# A nanobody against a probable Fe(2+)-trafficking protein

The starting design was a nanobody (VHH) directed at a probable Fe(2+)-trafficking protein from Gammaproteobacteria. All structures and binding effects described here were computed, not measured.

Target sequence: MSRTVMCRLHKEELPGLAKPPFPGARGEDIFQNISQKAWDEWQHHQTMIINERHLNMMDAKDRKYLMGEMDKYFAGEEFEQAEGYVPPSE

Starting nanobody: QVQLVESGGGLVQAGGSLRLSCAASGYTSSINVMGWYRQAPGKERELVAGILLSIGKLYYADSVKGRFTISRDNAKNTVYLQMNSLKPEDTAVYYCAAIELGSPDADYWGQGTQVTVSS

Structure prediction before any mutation:
């Protein structure tokens, strides 16, 4: 565990992932800019979405929906400041 | 990166049973979902069954509910499809799939195993 990143979500240097979580630009962005801590938090949040929305992860439309939620999750704090919007937290 | 090898297909009479296995190897730590699709000649590929590995949530096509059971072993590198009460319409090539939920472009597929149910 030798690398850290400036975590986009937590706004501090934290341990990064050992490797990109998947190939391509989205995976590389996460590798460079999202801490392991933030990634683990998303994994938990992802599970809650799947259960609450009854997503079928064998269905491509449901996977696309979940990917969109991931993009919002990792952009949300910067996005929040620009909008002044406060989503409900449950 | 991830290789999937199906086994267990074959010829069986209607009413019989088969058990398919799918062994995953390689870079499996990023795989979140494993499951089975099938494609009969002249038809589109369809979902059969799947399992969300993190919490064990199971998914089944309506056409196989009550007859097919998906499961995995404790090592989570192998999933099984127990197919009971087989019908001729179950005849198809069965494909194992592994899916990374964080990347919709990174699905992995096996080469397929033939299941033939004679009447």

Numbering runs sequentially along each chain, without an antibody scheme, and mutations always refer to the nanobody.

The nanobody sat around the target's L55–M58 loop. Its V33, Y37, L47, Y59 and I99 surrounded target M58, with Y37 and Y59 also hydrogen bonding to the loop's backbone. In CDR2, L52, I55 and K57 lay along the target helix carrying T47 and I50. In CDR3, L101 rested against target M57 and R63, and D107 formed a salt bridge with that arginine.

## Round 1: S30A+S103T

S30 in CDR1 grazed target P21, while S103 in CDR3 had no steady contact. The pair was predicted to be neutral, so the starting design remained the running best. A30 still grazed P21 and T103 only brushed target P23, probably too little contact to matter.

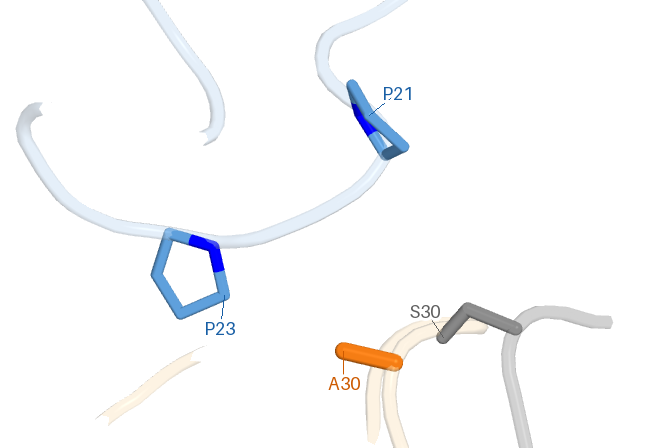
S30A near target P21 and P23, with the old side chain gray, the new one orange and target residues blue. Only one of the repeated predictions is pictured each time, with dashes for its possible hydrogen bonds; the description keeps to bonds found in a majority of the models.

## Round 2: G35T+L52R

G35 in CDR1 lightly touched target M58, and L52 lay against target I50 and M57. This variant was a poorer predicted binder and was dropped. It could not be placed reliably. Arginine may suit that nonpolar patch badly, or threonine may crowd M58.

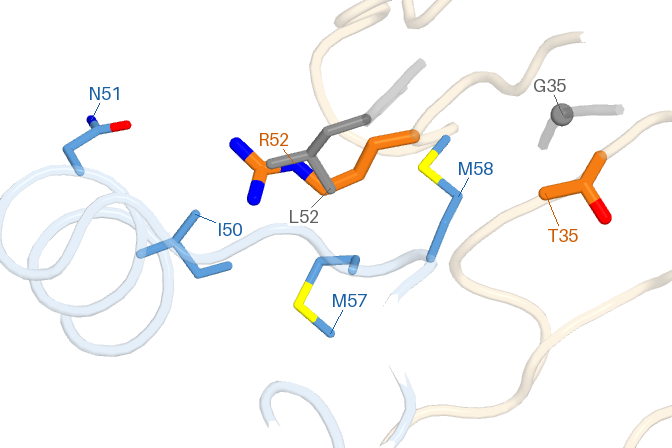
L52R and G35T with target I50, N51, M57 and M58.

## Round 3: S29D+D107E

S29 in CDR1 skimmed target K19, and D107 paired with target R63. Together the mutations were predicted to stabilize the complex, giving a new running best. D29 remained marginal to K19, while E107 kept the salt bridge. Nanobody D105 now also paired with R63, though Y59 lost contact with target M58. Glutamate's longer reach may have helped both acids engage the arginine, but neither mutation was tested alone.

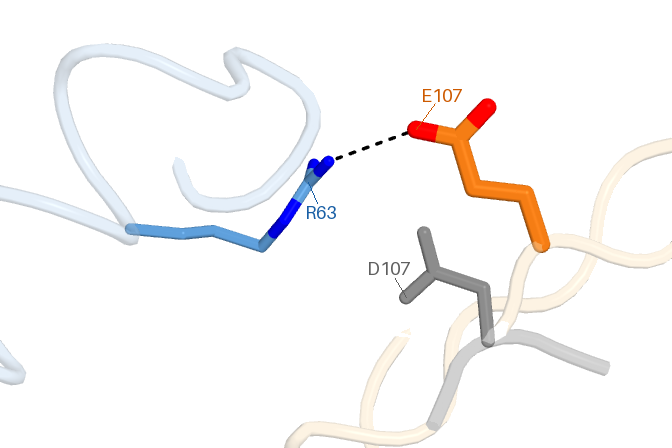
D107E beside target R63.

## Round 4: G35F+E100M

G35 sat at the edge of target M58, and E100 in CDR3 leaned on target P23. The combination was predicted to weaken binding and was discarded. M100 reached target F22 as well as P23, and nanobody Y27 and S30 gained contacts on that loop. F35 met M58, but nanobody Y37 lost its hold there and Y59 lost its hydrogen bond to target L55. The new ring probably disturbed an already well-fitted site.

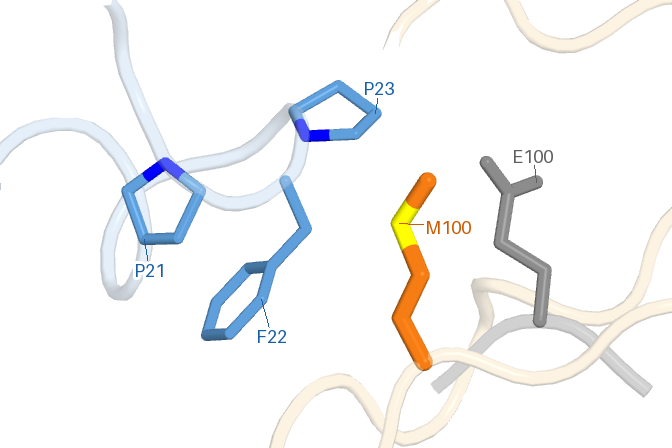
E100M with target P21, F22 and P23.

## Round 5: G50R

G50 in CDR2 made only glancing contact with target M58. Arginine here was predicted to destabilize the complex greatly and was not kept. No dependable binding mode emerged. Glycine's lack of a side chain likely leaves room that the target loop needs.

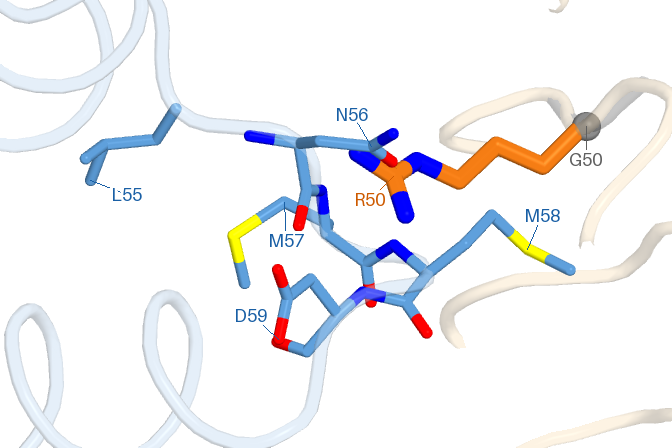
G50R laid onto the earlier design's pose, with target L55 through D59.

## Round 6: G35D+L52I

G35 bordered target M58, while L52 covered target I50 and M57. The result, a far poorer predicted binder, was set aside. Its placement was uncertain. Aspartate could have buried a charge beside methionine, and isoleucine, which branches nearer the backbone than leucine, could have changed the fit.

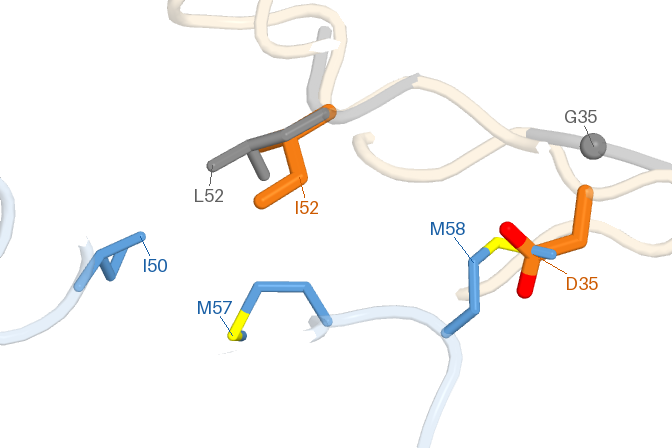
L52I and G35D laid onto the earlier design's pose, with target I50, M57 and M58.

## Round 7: I99V+G102E

In CDR3, I99 pressed against target R63, and G102 lightly touched target F22, P23, R26 and M67. The mutations were predicted to be deleterious and were dropped. With no trustworthy pose, the cause was unclear, though glutamate might have crowded glycine's surroundings.

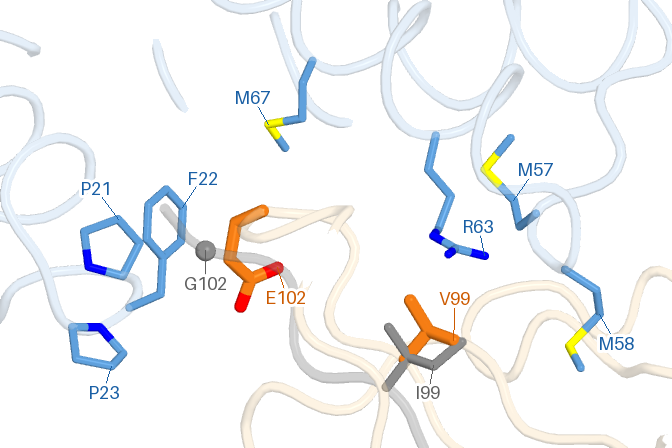
G102E and I99V with target F22, P23, R63 and M67.

## Round 8: I99V

Here I99, the neighbor of target R63, was shortened on its own. Predicted binding weakened, and isoleucine stayed. V99 still touched R63, but the salt bridge from nanobody D105 disappeared. Isoleucine's extra carbon may help position the arginine, so valine could account for some or all of the previous round's loss.

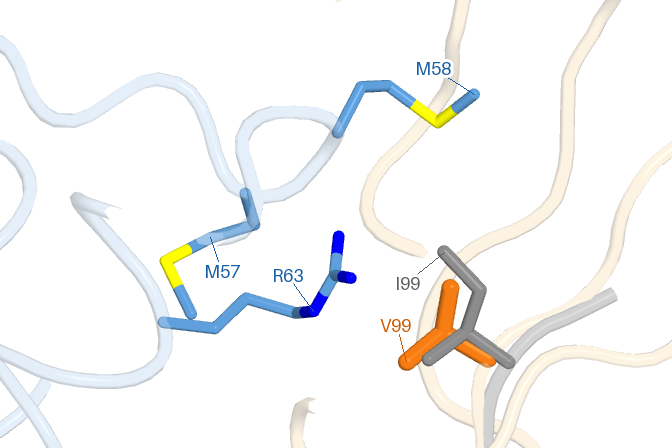
I99V with target M57, M58 and R63.

## Round 9: D29N

D29 had only a faint contact with target K19. Removing its charge was predicted to be neutral, and the running best kept aspartate. N29 touched the lysine just as faintly, suggesting that this charge contributed little in this design.

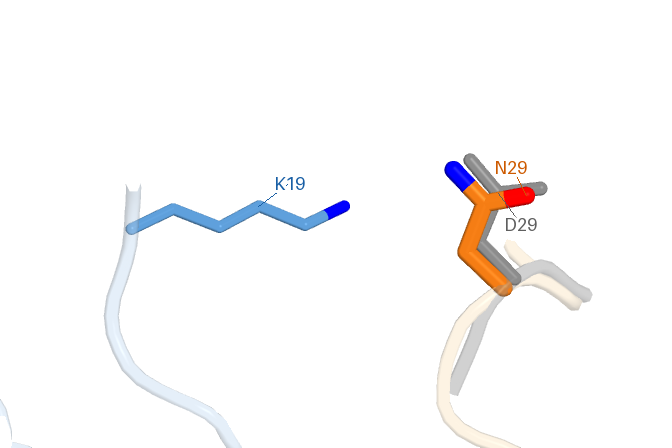
D29N beside target K19.

## Round 10: I55V

I55 in CDR2 brushed target T47 in the running best. The valine variant was a poorer predicted binder and went no further. It lacked a reliable pose, and so light an original contact does not readily explain the loss.

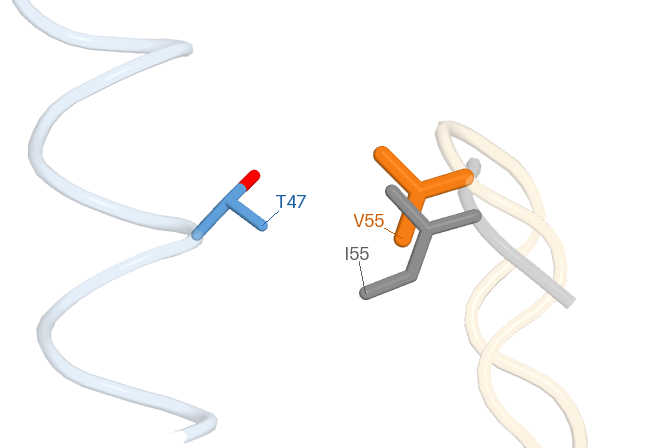
I55V beside target T47.

## Round 11: L52I+I55V

L52 rested on target I50 and M57, with I55 just reaching target T47. Changing both was predicted to weaken binding sharply, and neither change was retained. The pose was again uncertain. The loss exceeded that for I55V alone, suggesting that leucine's shape matters at 52, beyond its hydrophobicity.

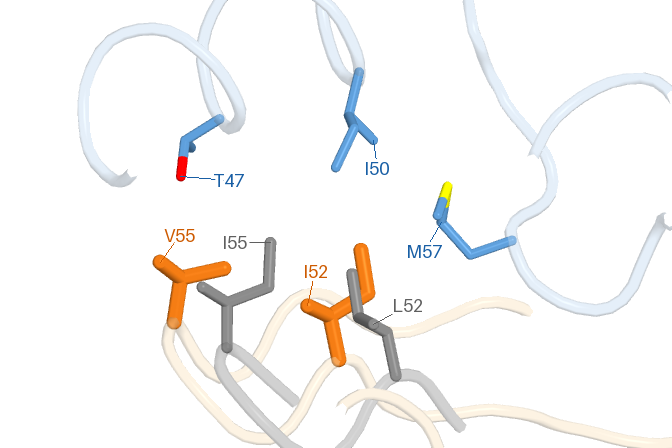
L52I and I55V with target T47, I50 and M57.

## Round 12: Y59D+E107D

Y59 hydrogen bonded to the backbone of target L55 and M57 and lay against target N56 and M57. E107 paired with target R63. This pair was predicted to be strongly deleterious and was discarded. No convincing pose was found. Since the starting design had accommodated D107, losing tyrosine's ring and hydroxyl is the likelier cause.

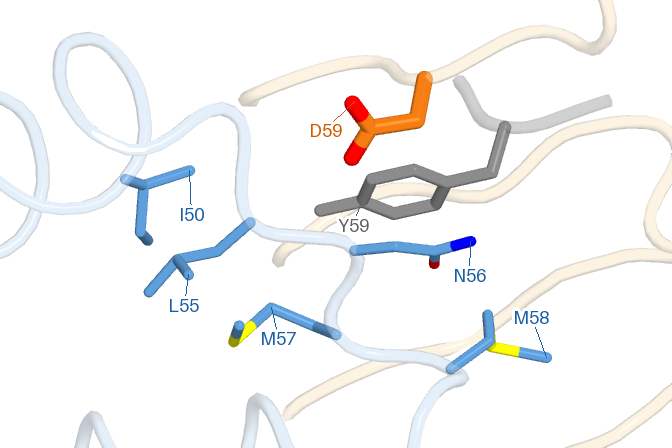
Y59D with target I50 and L55 through M58.

## Round 13: M34L+G50L

M34 in CDR1 and G50 both skirted target M58. The double leucine variant was a much poorer predicted binder and was not kept. It could not be positioned with confidence. Alongside G50R, this suggests that bulk at 50 is unwelcome whatever its charge, although M34L may have contributed.

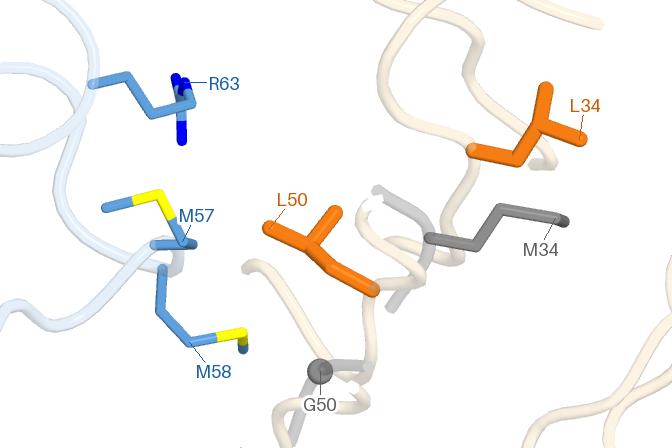
G50L and M34L with target M57, M58 and R63.

## Round 14: S30G+E100F

S30 now had no steady contact, and E100 touched target P23. These mutations were predicted to strengthen binding greatly, and the variant became the running best. G30 made no steady contact, but F100 lay against target F22 and P23. Nanobody Y27 gained contact with P23 and a hydrogen bond to the backbone of target P20, and D29 settled against target K19. Nanobody V33 left target M57 and M58, and D105 lost its salt bridge.

An aromatic ring plausibly suits phenylalanine and proline better than glutamate does. M100 had reached the same patch, its effect perhaps masked by G35F. Glycine may also have let CDR1 shift, so the credit belongs to the pair.

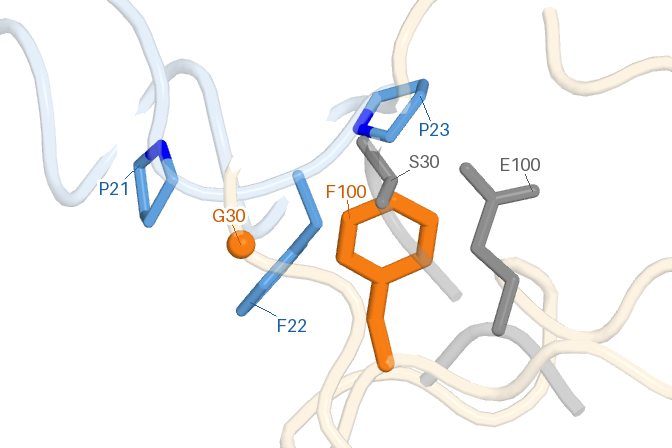
E100F and S30G with target P21, F22 and P23.

## Round 15: Y27S+Y59L

Y27 in CDR1 bonded to the backbone of target P20 and covered target F22 and P23. Y59 bonded to the backbone of target L55 and lay along N56 to M58. Replacing both was predicted to destabilize the complex, so the tyrosines stayed. S27 had no steady contact, L59 kept only N56, and nanobody F100 and D29 lost target P23 and K19, respectively. Nanobody V33 regained M58, apparently too little to offset the lost rings and hydrogen bonds.

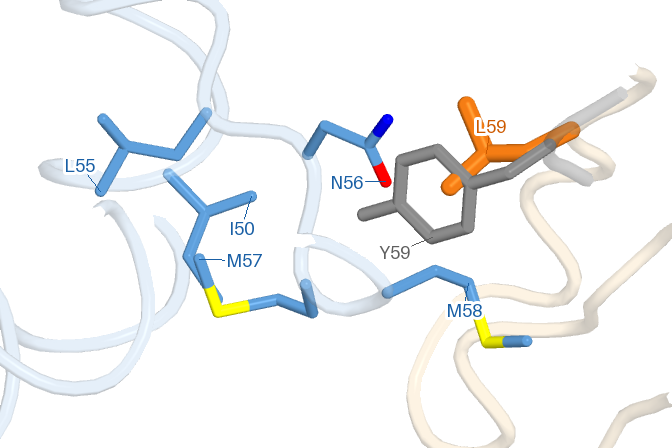
Y59L with target I50 and L55 through M58.

## Round 16: N32Y+G102Q

N32 in CDR1 grazed target Q43 and Q46, and the backbone of G102 hydrogen bonded to target R26. The variant, a far poorer predicted binder, was dropped. Y32 bonded to Q46 and touched target M57, while Q102 bonded to the backbone of target P23 and touched M67. Nanobody V33 regained contacts, but Y27 lost its hydrogen bond, D29 left target K19 and L101 left M57. The added bulk may have displaced better interactions.

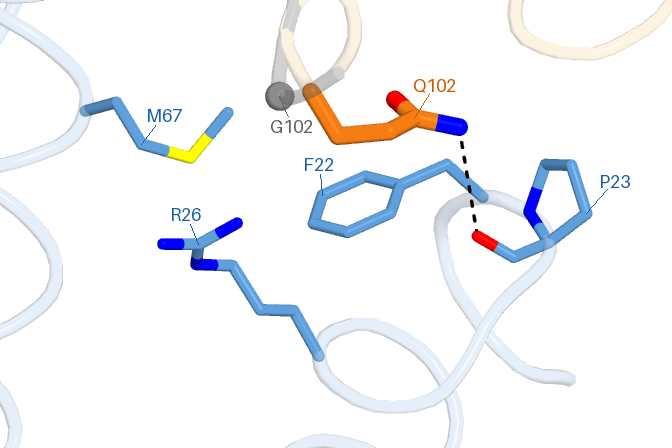
G102Q with target F22, P23, R26 and M67, the old binder laid onto the new pose.

## Round 17: D29L+A106M

D29 by now lay against target K19 and formed a salt bridge with it, while A106 in CDR3 skimmed target F22 and P23. A large predicted weakening of binding followed, and both mutations were discarded. L29 touched K19 without the salt bridge, and M106 found no steady partner. The charge may have mattered more than in round 9, or methionine may have disturbed CDR3.

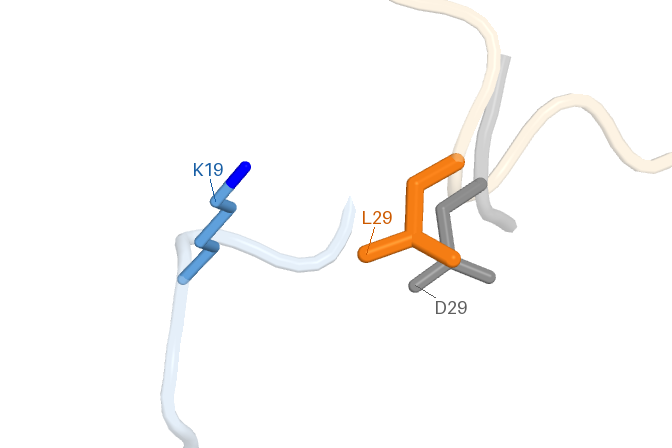
D29L beside target K19.

## Round 18: A106G

A106, on the fringe of target F22 and P23, was changed alone. Glycine was predicted to be beneficial and joined the running best. G106 made no steady contact, so contacts do not explain the gain. Extra backbone freedom may have eased CDR3 into place.

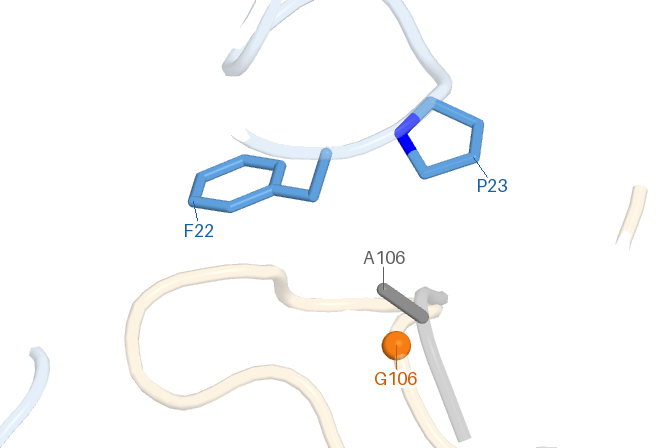
A106G near target F22 and P23.

## Round 19: S103L

S103 now rested against target F22. Leucine was predicted to weaken binding and was not adopted. L103 touched target F22, P23 and R26, and nanobody E107 added contact with target R63. These gains do not explain the loss, though leucine may be too large where threonine had earlier been tolerated.

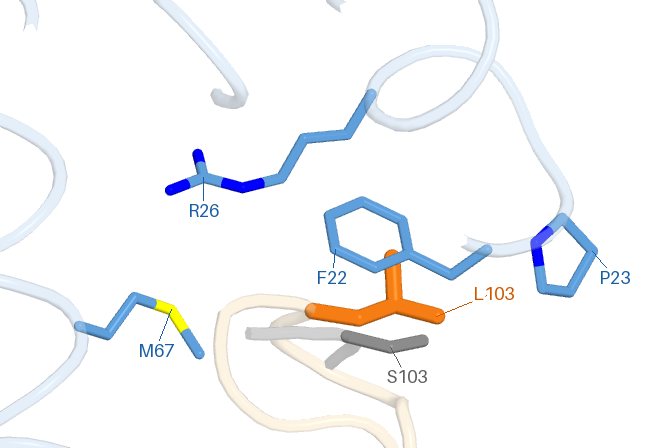
S103L with target F22, P23, R26 and M67.

## The final design

The overall best came from round 18 and carried S29D+S30G+E100F+A106G+D107E. It was a far better predicted binder than the start, with a confidently modelled interface.

Final nanobody: QVQLVESGGGLVQAGGSLRLSCAASGYTDGINVMGWYRQAPGKERELVAGILLSIGKLYYADSVKGRFTISRDNAKNTVYLQMNSLKPEDTAVYYCAAIFLGSPDGEYWGQGTQVTVSS

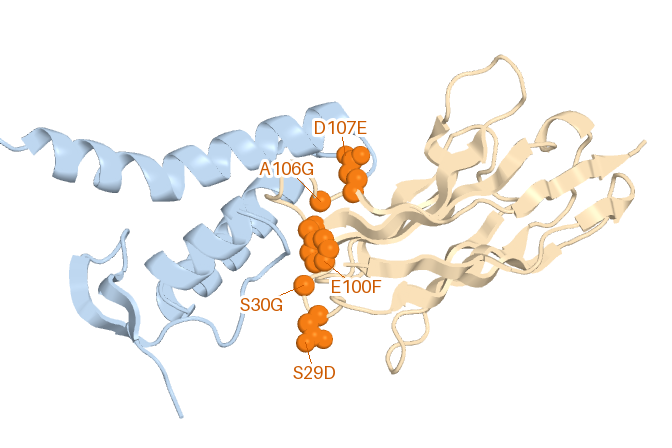
The final complex, with the target pale blue, the binder pale orange and side chains that differ from the start as orange spheres.

## What this target wants

The predictions favor a binder that holds two target loops. At the L55–M58 loop, they favor nanobody tyrosines at 37 and 59 for backbone hydrogen bonds, L47 against target M58, and glycines at 35 and 50 to leave room. At the K19–P23 loop, they favor aromatic rings at nanobody 27 and 100 against target F22 and P23, with an acid at 29 near K19.

On the helices, the favored arrangement puts nanobody L52 against target I50, I55 against T47, and I99, L101 and an acidic E107 around R63. Small residues appear to suit nanobody positions 102, 103 and 106.

The predictions argue against crowding target M58, removing the interface tyrosines, or shortening nanobody I55 or I99. New contacts alone were a poor guide, since several variants gained them and were still poorer predicted binders.